# A nanobody against a Chitinophaga lipocalin-like protein

The target was a lipocalin-like domain-containing protein from Chitinophaga.

Target sequence: MKKILVLSLLAFTACKKDNATVQQLDYKGKWNISRTISKEYTLNNGDTIFTKNDTSTFEHGAAYIDFQLNNKGGGDVLLYRNGGIDSMSYEAMTHAFFHLDSTLCEITSLADSSFNFNTLIFDNTTVPDKIQVTQDFFILSR

Starting nanobody, numbered sequentially along the chain: QVQLVESGGGLVQAGGSLRLSCAASGSTSIFPAMGWYRQAPGKQRELVAAIILQRLIVYADSVKGRFTLSRDNAKNTVYLQMNSLKPEDTAVYYCNVTQKGRYWGQGTQVTVSS

This is the structural model for those sequences.
């Protein structure tokens, strides 16, 4: 059953660019956050046990994320929500993956006016064959 | 809490080969992402190759067809076989694993002379 969960990480569309640096420029700039979805689950011996699945919805203009990317695979990302600002370092990885600080991010869809990605945090310090996953989805528009 | 042991760098003539290895250890035997990055002087660090979720292998376009990433799950070791080396492959190569955060090796120098 672990095989079913991994297939979602491979459901990206075909590459539209010849290299990761050019692809990252497609999502440069400011995006409104329409919704976030926070999931927690444990992978244990082929089983998946969900412990959190929360959705937050935002009025247009109330929350946004700004990808201030350079042309060399780096940059700064500013997250504005809940009256606060978080600044993170961006690092390109592939056409479908990047890092914000030390967090692995996966692009699940990208179009001219929509951009969905999620953060993947893995914690396998409790039991060797047990992985706790925290996954936050960002549903963006502009 | 994650310890990385890198080996295999050095000086090689253009067209030659090297094999890098990185053994990962810590409180767990499962690392959802493992791979190699490189950084040349004055340049940004860039991905070379990675294995994600123990099956998806990705390569930078500049090394595709010349470099091969493989993993020995029993030893939690990732290998980078580098063939047909070019002077532009000269860089410090860093092992990287992702767990709760990102962990880096100390780096191993690869120098390709023309």

All structures and binding changes described here were computed predictions, not laboratory measurements.

## The CDR loops and the target's strands

The binder with Ser29Glu, Thr98Leu and Arg102His was predicted to bind less avidly than the parent sequence, here the starting nanobody. In the parent, CDR3 residue Arg102 formed a salt bridge with target Glu91 and a hydrogen bond with target His99, while Thr98 only brushed His99 and Ser29 had no steady partner. The variant could not be placed reliably. Histidine is shorter than arginine and mostly uncharged, so a lost salt bridge was one possible cause.

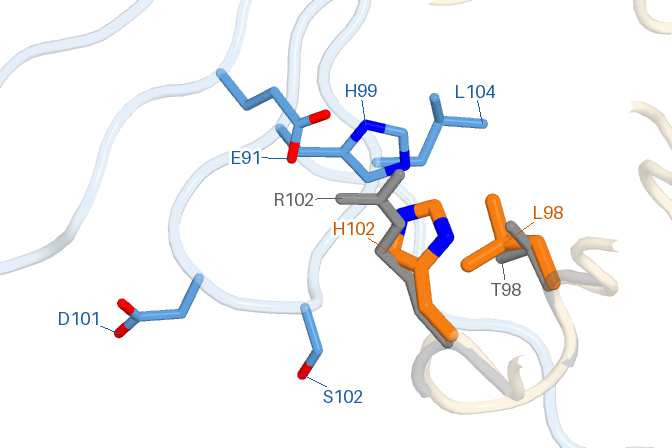
Arg102His and Thr98Leu laid onto the parent's pose near target Glu91 and His99, with old side chains gray, new ones orange and target residues blue. Dashes in these pictures mark polar contacts in a single prediction; some don't hold up in repeat predictions, and the text doesn't count them.

With Phe31Gly, Pro32Ile and Leu56Trp in place, predicted binding stayed about the same. Gly31 lost a faint contact with target Asn124, whereas Ile32 extended proline's contact with target Phe122 to Leu104 and Leu120. The pose shifted, bringing Trp56 against target Thr13 and the binder's framework against Asp18 and Ala20. These new contacts brought no clear advantage.

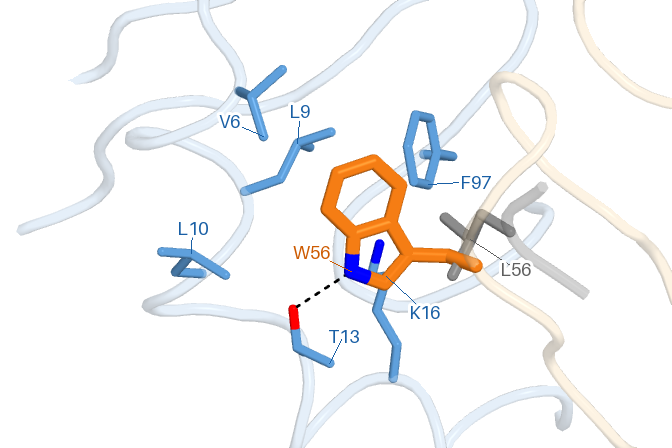
Leu56Trp near target Leu10, Thr13 and Phe97.

Computed affinity following Ile52Leu, Leu56Phe and Gln99Leu turned out lower, and no dependable pose emerged. Ile52 had rested against target Met93 and Phe97, Leu56 had grazed Leu10 and Phe97, and Gln99 had lain against Asn124. All the new side chains were hydrophobic, suggesting that greasiness alone did not make a fit.

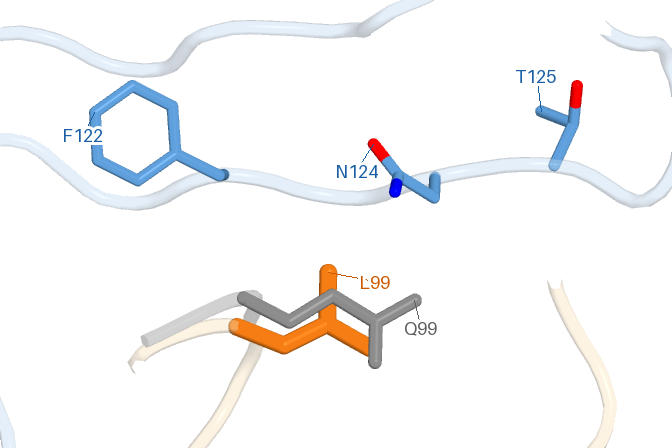
Gln99Leu near target Phe122 and Asn124.

Leu56Ile, Val58Thr and Gln99Ala together raised predicted binding. In CDR2, Ile56 settled against target Phe97, which leucine had only grazed, and Thr58 kept valine's contact with target Thr94. In CDR3, Ala99 gave up the contact with Asn124 and lightly touched Phe122. Closer packing against the Phe97 ring may have helped, though no replacement was tested alone. This variant became the parent sequence.

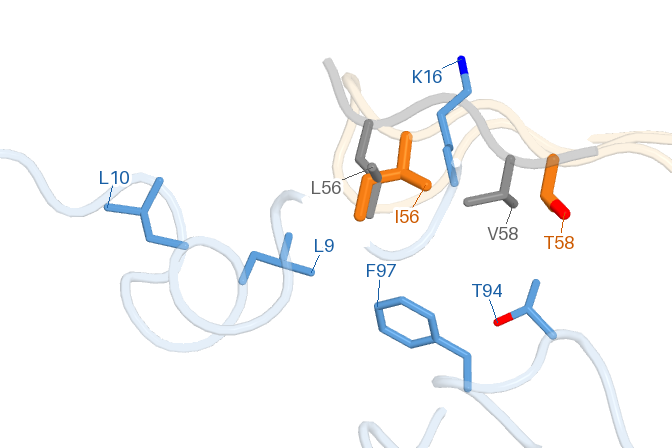
Leu56Ile and Val58Thr near target Phe97 and Thr94.

## CDR2 and its neighbours around target Phe97 and Phe122

Arg55Ile with Ile57Lys was expected to leave the complex essentially unchanged. Neither position held a steady target contact before or after, which probably explained why exchanging charged and hydrophobic side chains mattered little.

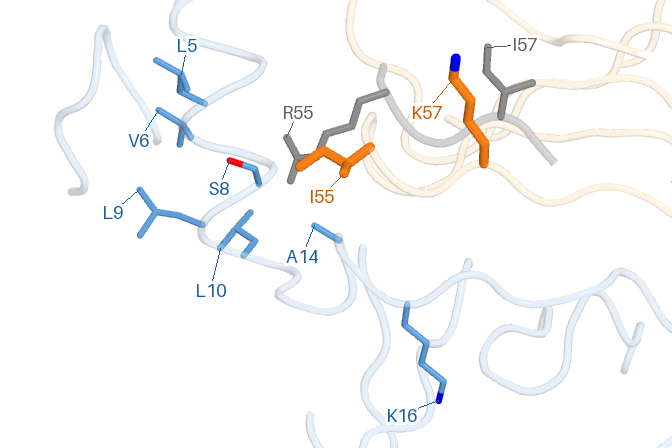
Arg55Ile and Ile57Lys with target Leu9, Leu10 and Lys16.

The binder with Ile56Tyr and Thr98His was modelled as binding about as avidly as its parent. Tyr56 still lay against target Phe97. His98 preserved the hydrogen bond that Thr98 now made to target His99, and also reached Phe122. In a shifted pose, binder Ile52 traded target Met93 for Leu104. Both new side chains could do their predecessors' jobs, which may explain the tolerance.

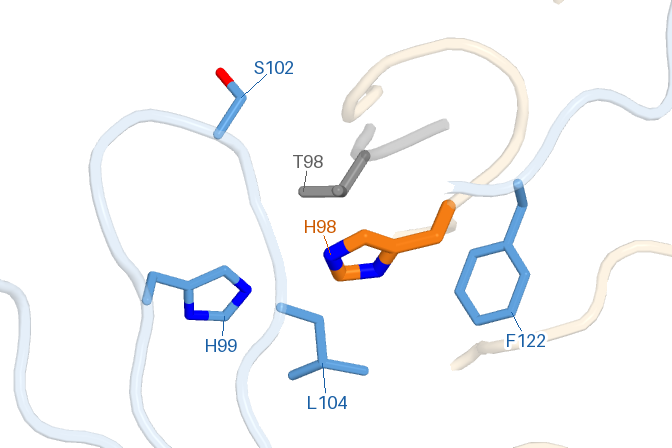
Thr98His near target His99 and Phe122.

With Thr28Asp, Ser29Asp and Leu53Asp, predicted binding was far worse, and the model found no convincing arrangement. Thr28 had hydrogen-bonded to target Asn124, Ser29 had skimmed that residue, and Leu53 had leaned on Phe122. Burying a carboxylate against an aromatic ring is costly, and nearby target Asp123 and Asp129 may also have repelled the added negative charge.

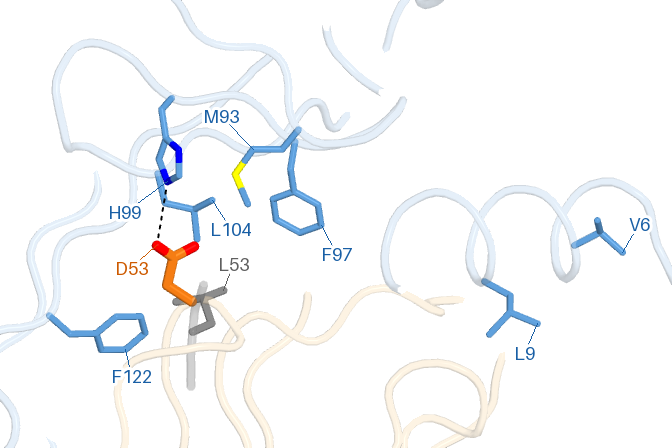
Leu53Asp among target Phe97, Leu104 and Phe122.

Affinity following Leu53Met and Thr98Leu was computed to be much lower, with the pose left uncertain. Methionine could in principle have kept a hydrophobic contact with target Phe122, but leucine's side chain could not replace Thr98's hydrogen bond to His99. That made position 98 the likelier culprit, although the two were not separated.

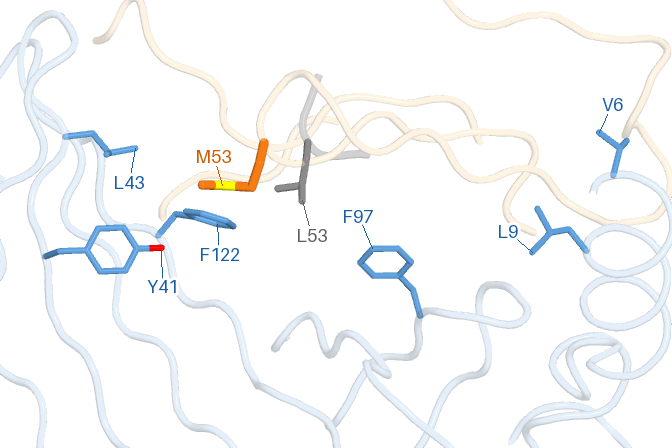
Leu53Met near target Phe97 and Phe122.

Ile30Ser, Ile52Tyr and Leu53Val left predicted binding roughly flat, in a different pose. Ser30 kept the backbone hydrogen bond to target Asn124 but exchanged Phe122 and Ile131 for Asp129. Tyr52 moved from target Met93 and Phe97 to Leu104 and Leu120, while Val53 kept Phe122 and added Leu43, Leu120 and Val133. The hydrophobic surface seemed to accommodate CDR2 in more than one way.

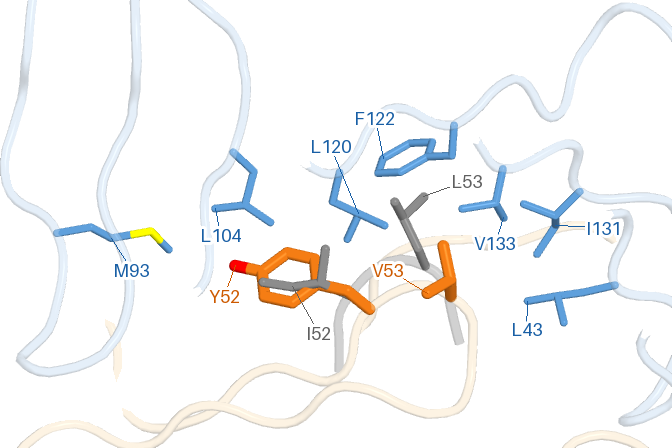
Leu53Val and Ile52Tyr near target Leu104, Leu120 and Phe122, with the old binder laid onto the new pose.

## CDR3 beside target Glu91 and His99

Ile52Leu with Gly101Ala was expected to weaken the complex greatly, and gave no trustworthy pose. Ile52 had contacted target Met93 and Phe97, while Gly101 had just reached Ser102. Leucine at 52 had now appeared in both this and an earlier unfavorable variant, hinting that its branching fitted poorly. Alternatively, alanine may have restricted a backbone shape that glycine allowed.

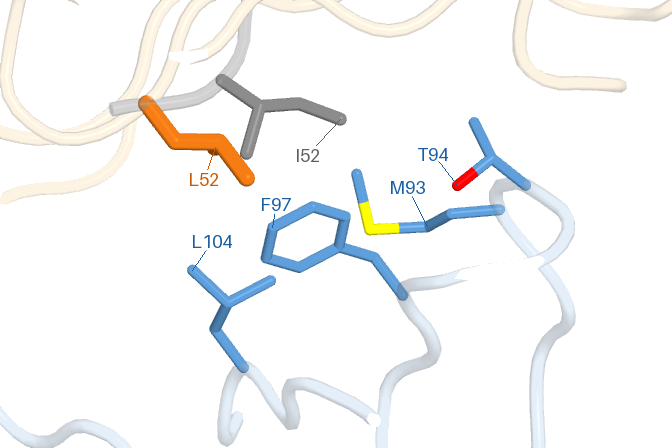
Ile52Leu near target Met93 and Phe97.

The binder with Thr28Met and Arg102Asn was predicted to bind less avidly than the parent sequence, and its placement was unresolved. Methionine lacks the hydroxyl that suited Thr28 to target Asn124. Asparagine is neutral and could not reproduce Arg102's salt bridge with target Glu91. Either loss might have been responsible.

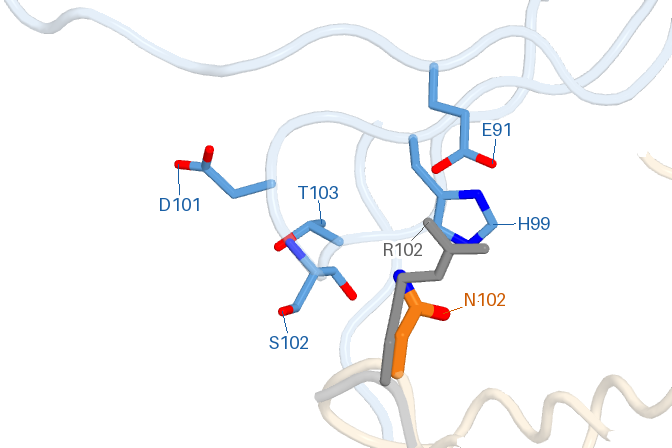
Arg102Asn laid onto the parent's pose near target Glu91, His99 and Ser102.

With Thr98Val, Ala99Gln and Gly101Gln in place, modelled binding was far poorer, and no pose could be relied on. Valine has nearly threonine's shape but no hydroxyl to offer target His99. The glutamines also added bulk where small residues had lightly touched target Phe122 and Ser102, possibly crowding the loop.

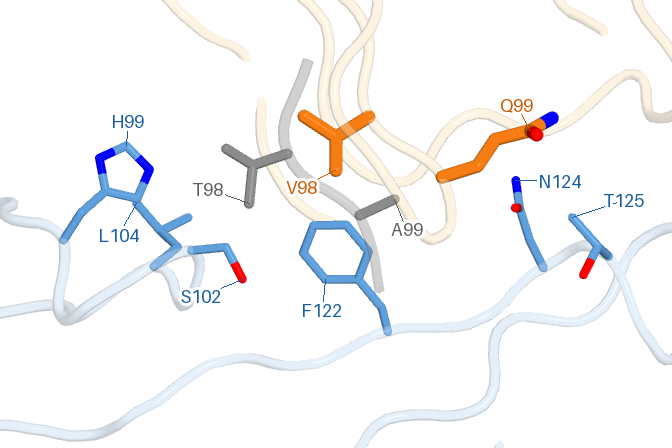
Thr98Val and Ala99Gln near target His99, Phe122 and Asn124.

Predicted affinity following Arg55Thr and Thr98Ala fell steeply, again without a well-defined complex. Arg55 had no steady partner and had already tolerated isoleucine. Suspicion therefore fell on Ala98, another side chain unable to hydrogen-bond to target His99.

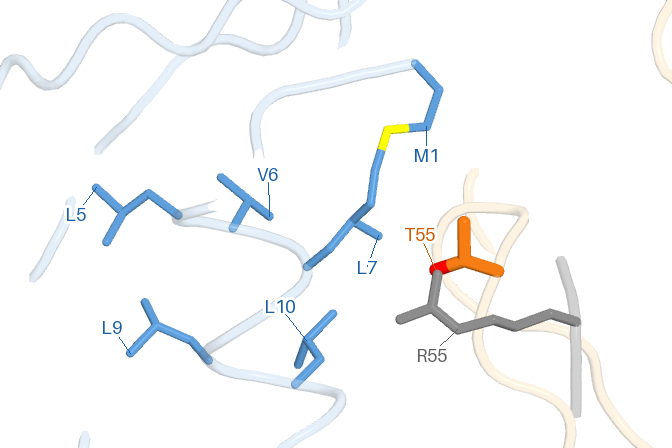
Arg55Thr with target Val6, Leu9 and Leu10.

## CDR1 and the target surface around Asn124

Ile30Lys and Pro32Ala sent predicted binding sharply up. Lys30 kept the backbone hydrogen bond to target Asn124 and the contact with Ile131, but left Phe122. Position 32 also left Phe122, with alanine touching Leu104 instead. Meanwhile, binder Lys100 gained a contact with target Ile121. In the resulting complex it also formed a salt bridge with Asp123 and a backbone-to-backbone hydrogen bond with Phe122. Moving CDR1 off Phe122 may have let CDR3 settle along that strand, though neither replacement could be credited alone. This variant became the parent sequence.

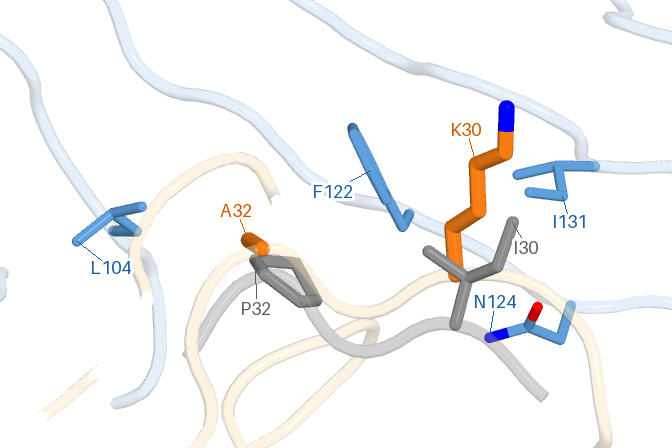
Ile30Lys and Pro32Ala near target Leu104, Phe122, Asn124 and Ile131.

Ser29Arg with Ala32Trp was expected to weaken the complex substantially. Ser29 had grazed target Asn124, Asp129 and Ile131, whereas arginine grazed only Asn124. Trp32 lay against Phe122 and Ile131 instead of Leu104, and binder Lys30 lost its backbone hydrogen bond to Asn124. The large indole ring may have pushed CDR1 out of position.

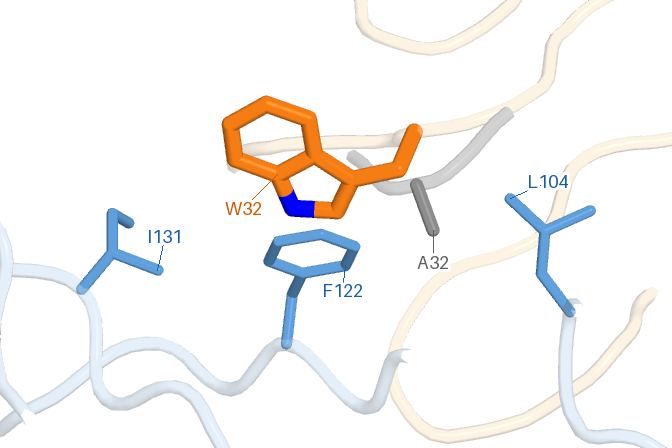
Ala32Trp near target Leu104, Phe122 and Ile131.

The binder with Lys30Ile, Leu53Gly and Ala99Gln was predicted to bind far less avidly than its parent. Ile30 returned to target Phe122 and kept Ile131, but the backbone bond to Asn124 disappeared. Gly53 lost the contact that leucine now made with target Phe97. Gln99 pressed against Phe122 and hydrogen-bonded to Asn124, yet these gains apparently did not offset the losses.

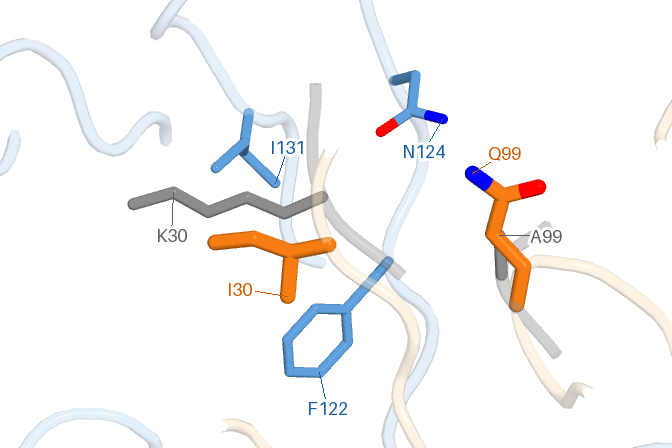
Lys30Ile and Ala99Gln near target Phe122, Asn124 and Ile131.

## What the target wants from a binder

The best design carried Ile30Lys, Pro32Ala, Leu56Ile, Val58Thr and Gln99Ala. Its predicted binding was far better than the starting nanobody's, although the modelled interface was only moderately confident.

Final sequence: QVQLVESGGGLVQAGGSLRLSCAASGSTSKFAAMGWYRQAPGKQRELVAAIILQRIITYADSVKGRFTLSRDNAKNTVYLQMNSLKPEDTAVYYCNVTAKGRYWGQGTQVTVSS

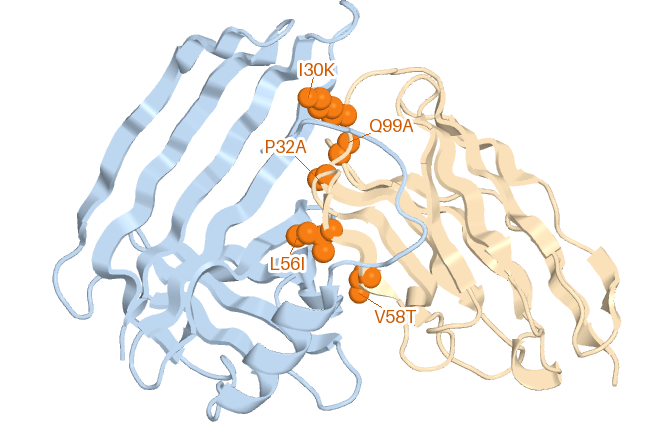
The final complex, with the target pale blue, the binder pale orange and side chains that differ from the start shown as orange spheres.

The predictions favored a hydrophobic centre, with binder Leu47 and Ile52 against target Met93, and Ile52, Leu53 and Ile56 around target Phe97. Binder Thr58 lay beside this patch, against Thr94.

Around that centre, they favored specific polar partners in CDR3: Arg102 for target Glu91, Lys100 for Asp123, and a hydrogen-bonding side chain at 98, threonine or histidine, for His99. In CDR1, the best arrangement had Lys30 holding target Asn124 through its backbone and a small Ala32 against Leu104. Alanine was also the preferred residue at binder position 99, while positions 55 and 57 appeared permissive.

The predictions argued against nonpolar side chains at binder position 98, losing Arg102, leucine at 52, aspartate or glycine at 53, and tryptophan at 32. Because every variant combined replacements, these remain inferences about individual positions. Overall, extra bulk or extra contacts counted for less than close hydrophobic packing with the surrounding hydrogen bonds and salt bridges intact.